# Binder variants against a plasmid stabilization protein

The target was a plasmid stabilization protein from Alphaproteobacteria.

Target sequence: MKIVFLEATTRDILWFRYYYRSVFPEGSAKAAAHLKGIQRTLAANPYAGHKSEACENVRELSITRTPFTLIYRVAPTRIEVLRLWDTRQGNGF

Starting binder: GKHIVKELVEFFDFVIDLDGDVKVRYERKGDYLEVALEYGNVEYLLSVNLKEVDREELESQLEYVEKNAKPLAKKIILEFLEYLERVANQ

Modelled complex:
């Protein structure tokens, strides 16, 4: 099944890249492998994530050993990634 | 003010770091140019508002691209800039 990172994820991806270049560089070598691993997991099992309590028809799948979660939905012919969310990004309000 | 070329360089570098065999597609949708980066069964989408493109700013950003972008990202961005030039001259 095709996985599409929708336009809204562009800023999330830039933050993910900044995070592993500047905030936690010790994790940078594994970050790409983790993201590729979760993409393979979703391709094989689109329903691997748990249902979101916040939104109907949205699922969440945490990226192992990172603070990031994929927020996505399963469309008829493709998986649509809505956010690549840093679960700690909101703590500095 | 927005530095679209710098954002494209960082975004393309990210996708290329995931998989070195990345393909790029362009599709014009009205005033927007959709750019898709693809590898295998994965696709990343971004959109460029053609009405917000400042040609003088893009020309100044070319030096940034020459100095900072990885080879594949540089090629993609230069091709994108050439495409914008042709569209703007029609």
């Amino acid at each position: 099944m095709k996985i599409v990172f929708l336009e809204a994820t562009t800023r999330d991806i830039l933050w993910f890249r900044y995070y592993y270049r500047s905030v936690f560089p010790e994790g940078s070598a594994k970050a790409a492998a983790h993201l590729k691993g979760i993409q393979r997991t979703l391709a094989a099992n689109p329903y691997a994530g748990h249902k979101s309590e916040a939104c109907e028809n949205v699922r969440e799948l945490s990226i192992t050993r990172t603070p990031f979660t994929l927020i996505y939905r399963v469309a008829p012919t493709r998986i649509e990634v809505l956010r690549l969310w840093d679960t700690r990004q909101g703590n500095g309000f | 003010g927005k530095h679209i070329v710098k954002e494209l360089v960082e975004f393309f570098d990210f996708v290329i770091d995931l998989d070195g065999d990345v393909k790029v597609r362009y599709e014009r949708k009205g005033d927007y140019l959709e750019v898709a980066l693809e590898y295998g069964n994965v696709e990343y989408l971004l959109s460029v508002n053609l009405k917000e493109v400042d040609r003088e700013e893009l020309e100044s950003q070319l030096e940034y691209v020459e100095k900072n972008a990885k080879p594949l990202a540089k090629k993609i961005i230069l091709e994108f800039l050439e495409y914008l030039e042709r569209v703007a001259n029609q």

All structures and binding effects described here, however plausible, were computed rather than measured.

1. In the presence of V42D, predicted binding appeared greatly diminished relative to the start, which remained the working design. Val42, on the binder's third strand, had rested against target Phe5 and Gln39, and the variant could not be placed reliably. A carboxylate was probably costly to bury beside that aromatic ring.

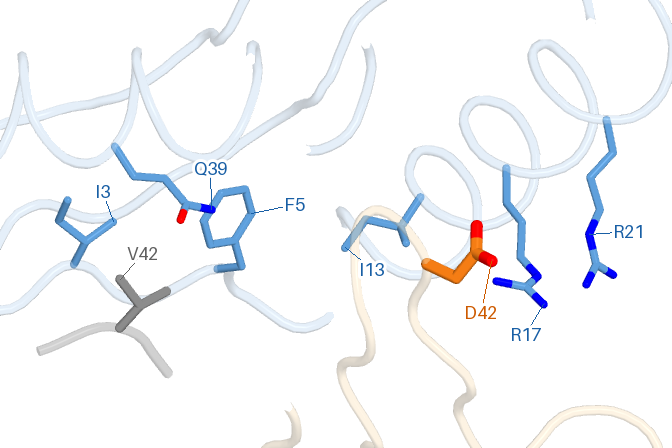
V42D overlaid on the earlier pose, with the old side chain gray, the new orange, and target Ile3, Phe5, Ile13, Arg17, Arg21 and Gln39 blue. Throughout, dashed lines are the polar contacts of just the one model drawn; some don't hold up in repeat predictions, and the text doesn't count them.

2. The predicted effect of Y26F on binding was strongly negative. Binder Tyr26, on the first strand, had no consistent target contact, yet removing its hydroxyl left no dependable pose. The contacts did not explain this, though the hydroxyl may have supported the binder's fold.

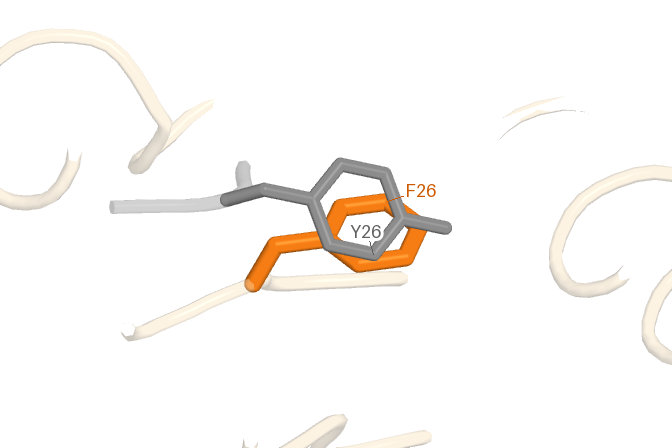
Y26F overlaid on the earlier pose, with no target residue near enough to draw.

3. The binder bearing S47P was predicted to engage the target about as tightly as the working design. Serine and proline both lay against target Glu7 from the third strand, suggesting that the hydroxyl mattered little. The edit was not kept.

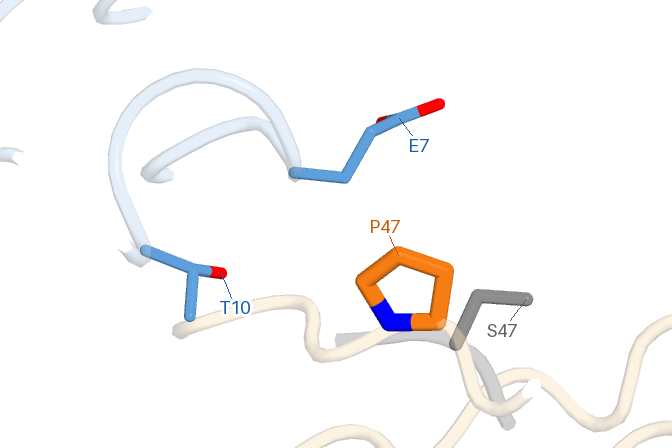
S47P with target Glu7 and Thr10.

4. For the F11Y, L18E and V42N variant, expected binding was far weaker than the working design's. On the binder's first helix, Phe11 had met target Thr10 and Ile13, and Leu18 target Ala32 and Leu35; binder Val42 had covered target Phe5. No reliable pose emerged, perhaps because three nonpolar contacts became more polar at once.

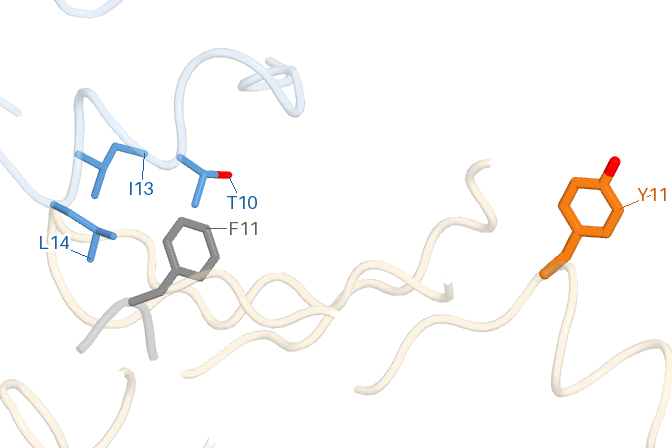
F11Y overlaid on the earlier pose, with target Thr10, Ile13 and Leu14.

5. The computed outcome of E10D, Y39K and S47A for target engagement was an improvement. Binder Glu10 had only grazed target Leu14 and Arg17, whereas the shorter Asp10 formed a salt bridge with Arg17. Binder Lys39 lost the tyrosine's faint contact with target Lys36, and Ala47 only brushed target Glu7. The bridge may have helped, but no edit was tested alone. All three entered the working design.

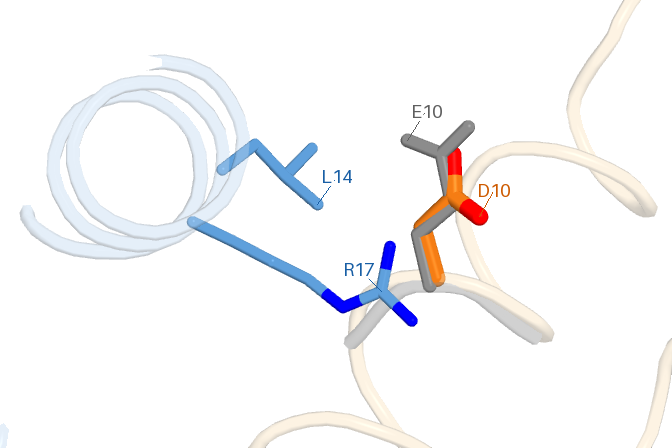
E10D with target Leu14 and Arg17.

6. With F11L and Y26F present, modelled binding appeared sharply diminished. The binder lost the ring that had covered target Thr10 and Ile13 and found no trustworthy pose. Because Y26F had been very damaging alone, the leucine's effect could not be judged.

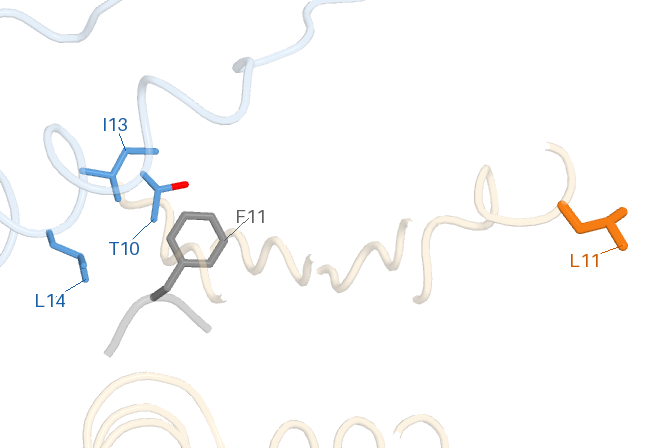
F11L overlaid on the earlier pose, with target Thr10, Ile13 and Leu14.

7. The effect of L8A, D10E and L18Q on predicted binding was strongly negative. Binder Asp10 had paired with target Arg17, and Leu18 had lain against target Ala32, Leu35 and Lys36; the variant's placement was uncertain. Binder Leu8 had no regular target contact, so shortening it may instead have loosened the fold.

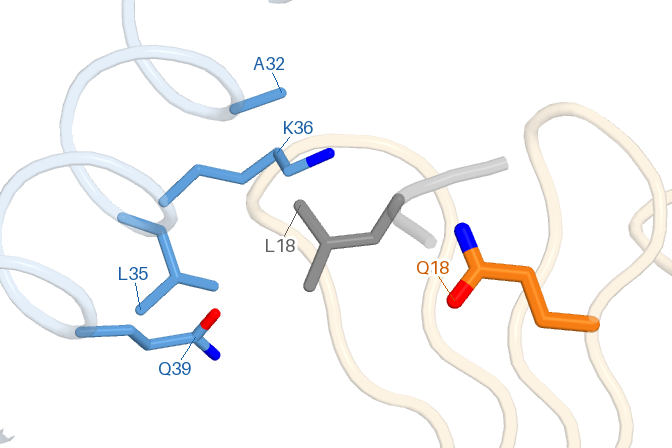
L18Q overlaid on the earlier pose, with target Ala32, Leu35, Lys36 and Gln39.

8. The binder bearing F14D was predicted to engage the target less tightly than the working design. Phe14, on the binder's first helix, had spanned target Ile13, Phe16, Arg17 and Leu35. Aspartate offered only a salt bridge to Arg17, while the pose shifted and binder Asp13 lost its own bridge to that residue. A charge pair apparently could not replace broad nonpolar packing.

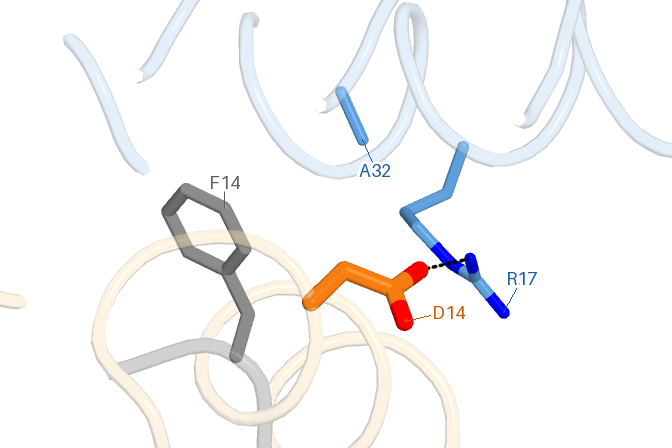
F14D with target Arg17 and Ala32, the old binder overlaid on the new pose.

9. For the D13N and E34Y variant, binding was expected to be stronger than the working design's. Binder Asn13 gave up a salt bridge to target Arg17, which Asp10 still engaged. On the second strand, binder Glu34 had sat near the like charge of target Glu7, whereas Tyr34 packed against that residue. Binder Tyr44 also regained contact with target Ile13. Relief of repulsion plausibly contributed, though the edits were not separated. Both were carried forward.

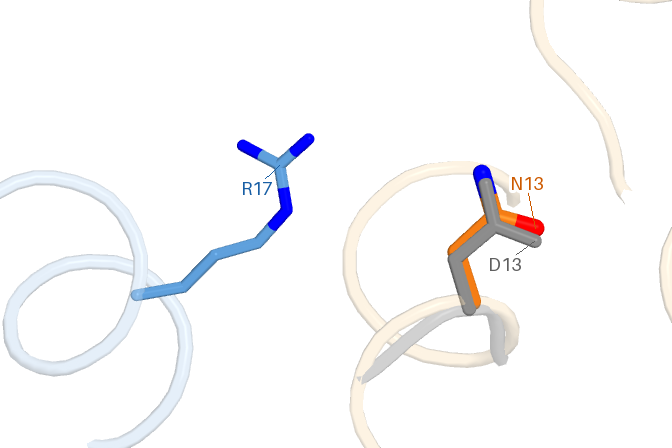
D13N with target Arg17.

10. The modelled outcome of D10N, Y44A and L46E for engagement was a large loss. Binder Asn10 touched target Leu14 instead of bridging to Arg17. On the third strand, Ala44 scarcely reached target Phe5, where tyrosine had contacted Phe5 and Ile13 and hydrogen-bonded to Gln39. Binder Glu46 lost leucine's contact with target Thr10. The pose shifted, probably because helix and strand both lost support.

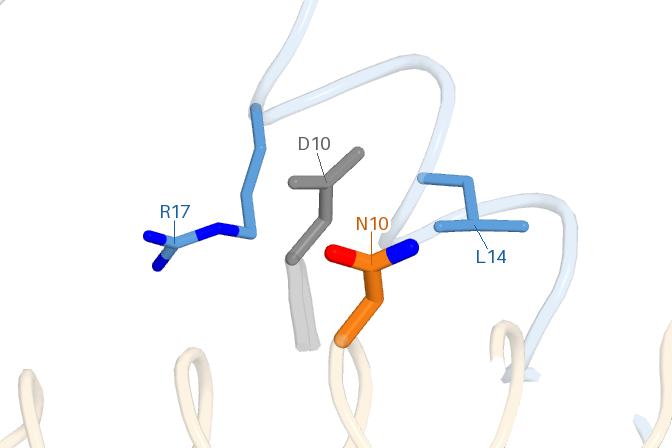
D10N with target Leu14 and Arg17.

11. In the presence of F14M, E43D and L46G, computed binding appeared much diminished. Binder Asp43 preserved the salt bridge to target Lys2 and the backbone pairing with Ile3 and Phe5. Binder Met14, however, missed target Leu35, and Gly46 only skimmed target Glu7 and Thr10. Reduced packing and a more flexible strand seemed the likelier causes.

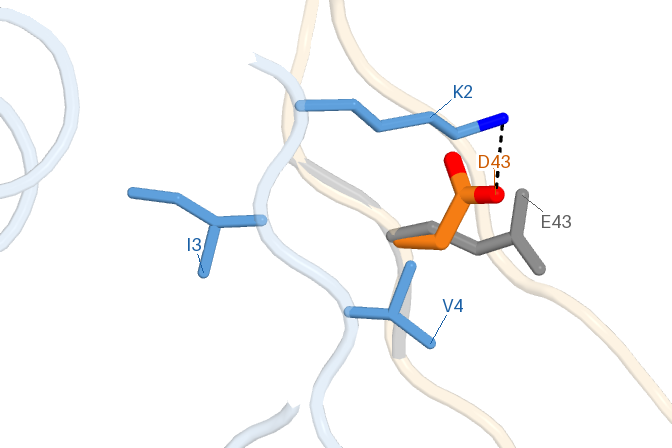
E43D with target Lys2, Ile3 and Val4.

12. The predicted effect of F14Q, Y44M and L45K on binding was severely negative. Binder Leu45 had lain along target Val4, Leu6 and Glu7, its backbone bonded to Phe5 and Thr10. No credible pose remained, perhaps because a charge arrived there just as two interface rings disappeared.

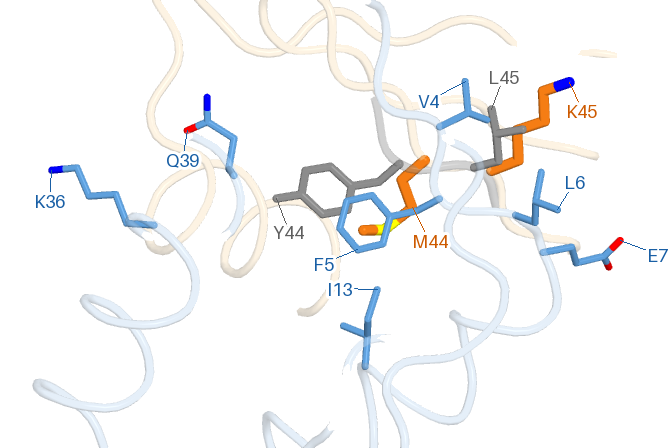
L45K and Y44M with target Val4, Phe5, Leu6, Glu7, Ile13, Lys36 and Gln39.

13. The binder bearing F14V, L18G and L46F was modelled as engaging far less tightly than the working design. Its Val14 fell short of target Leu35, Gly18 lost target Ala32, Leu35 and Lys36, and Phe46 met target Glu7 instead of Thr10. The smaller helix residues probably left the patch around Leu35 uncovered, and glycine may also have destabilized the helix.

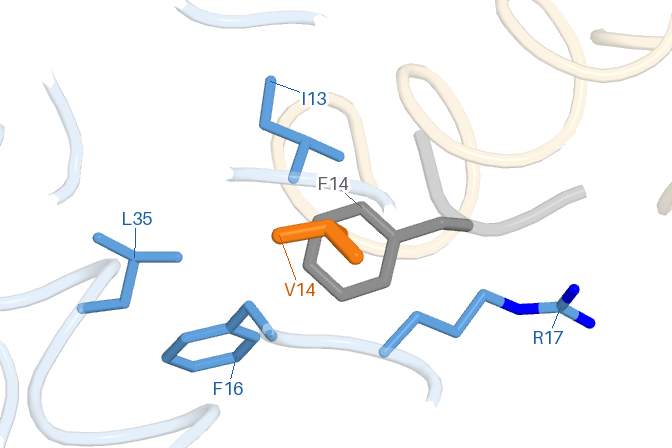
F14V with target Ile13, Phe16, Arg17 and Leu35.

14. For the D10E, L18Q and Y34H variant, expected binding was on par with the working design's. Binder Glu10 lost the bridge to target Arg17, Gln18 retained only target Lys36, and His34 hardly reached target Glu7. These thinner contacts did not explain the unchanged outcome, and the edits were not kept. The result cast suspicion on L8A in design 7, although the backgrounds differed.

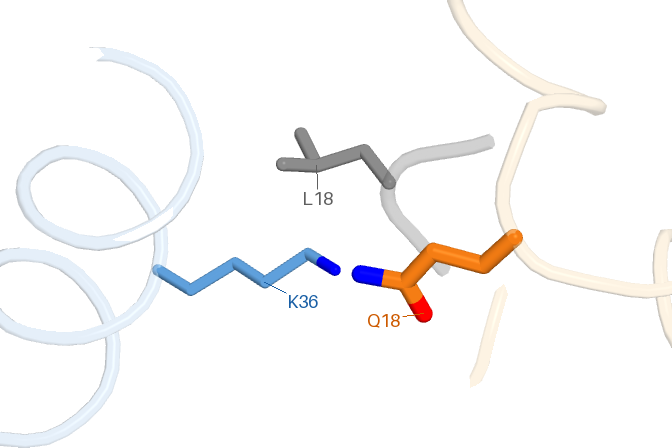
L18Q with target Lys36, the old binder overlaid on the new pose.

15. The predicted outcome of L18V, Y34N and Y44I for engagement was a heavy loss. Binder Val18 and Asn34 made no lasting target contact, while Ile44 kept target Phe5 but lost Ile13 and the hydrogen bond to Gln39. The pose moved, and binder Phe14 left target Ile13. The shorter side chains presumably lacked the reach to hold the earlier arrangement.

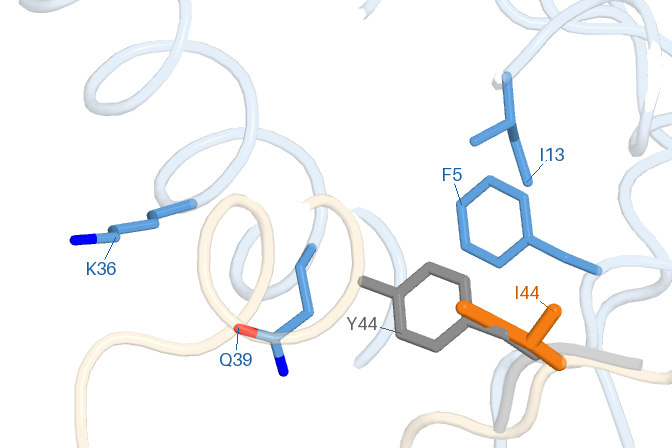
Y44I with target Phe5, Ile13, Lys36 and Gln39.

16. With E7W and L18D present, predicted binding appeared greatly diminished. Trp7, on the binder's first helix, still touched target Leu14 but forfeited the salt bridge to Arg11. Binder Asp18 exchanged leucine's packing for a bridge to target Lys36, and Phe14 lost target Phe16 and Leu35. The new charge pair apparently could not offset these losses.

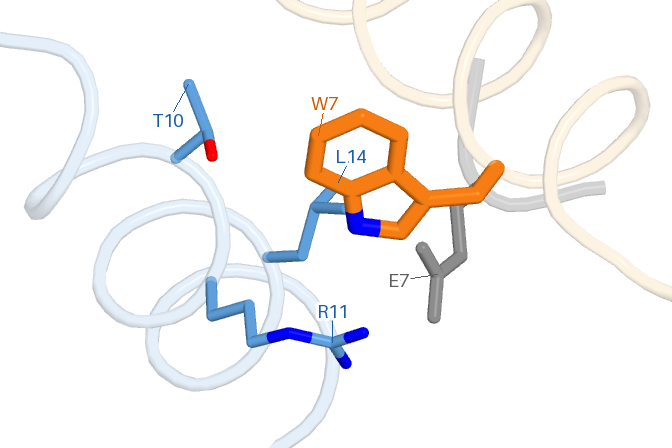
E7W with target Thr10, Arg11 and Leu14.

17. The computed effect of G1Y and F14M on binding was strongly negative. Tyr1, at the binder's terminus, merely grazed target Arg11, while Met14 kept target Ile13 and Arg17 but lost Phe16 and Leu35. The missing ring was the likelier cause, since every design replacing Phe14 had fared worse.

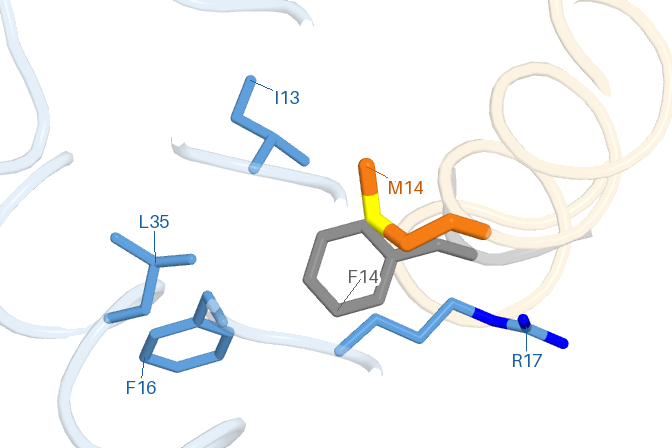
F14M with target Ile13, Phe16, Arg17 and Leu35.

18. The binder bearing L46T was predicted to engage the target more tightly than the working design. Thr46 kept leucine's packing against target Thr10 and added a hydrogen bond to it, although binder Tyr44 lost target Ile13. Threonine probably suited both the strand and its polar neighbour, and the edit was kept.

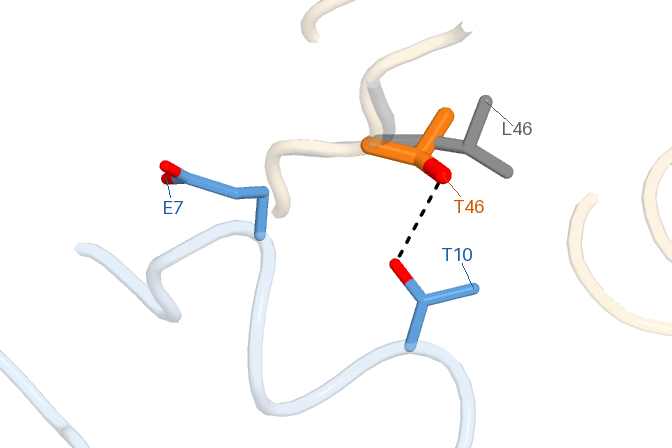
L46T with target Glu7 and Thr10.

Design 18 was the best overall, carrying E10D, D13N, E34Y, Y39K, L46T and S47A. Its interface was modelled with confidence, and its predicted binding was far better than the start's.

Final binder: GKHIVKELVDFFNFVIDLDGDVKVRYERKGDYLYVALEKGNVEYLTAVNLKEVDREELESQLEYVEKNAKPLAKKIILEFLEYLERVANQ

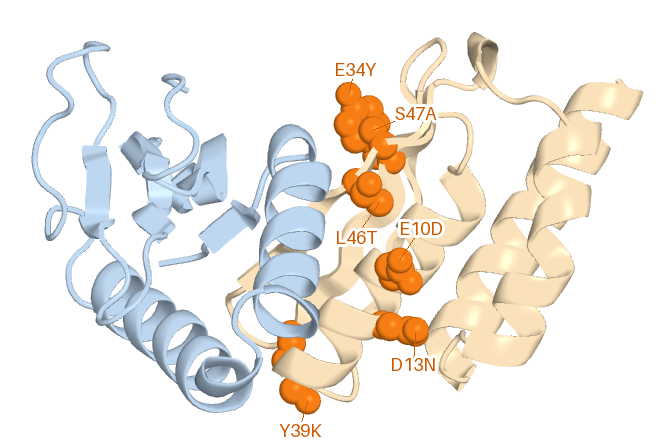
The final complex, with the target pale blue, the binder pale orange and side chains differing from the start as orange spheres.

The predictions favored a binder that paired its backbone at positions 41, 43 and 45 with target Ile3 and Phe5. Along that strand, they favored nonpolar Val42 and Leu45, an acid at 43 for target Lys2, Tyr44 for target Phe5 and Gln39, and a small hydrogen-bonding threonine at 46 for target Thr10.

On the binder's helix, they favored aromatic Phe14 across target Ile13, Phe16, Arg17 and Leu35, flanked by Phe11 and Leu18, although glutamine at 18 was tolerated in one combination. Binder Glu7, Asp10 and Asp19 met target Arg11, Arg17 and Lys36 respectively, though the last two bridges seemed dispensable, and a neutral residue at 34 appeared to suit target Glu7. The predictions disfavored aspartate at binder position 42, removing the Tyr26 hydroxyl, combinations that shrank Tyr44, and trading nonpolar packing at 14 or 18 for salt bridges.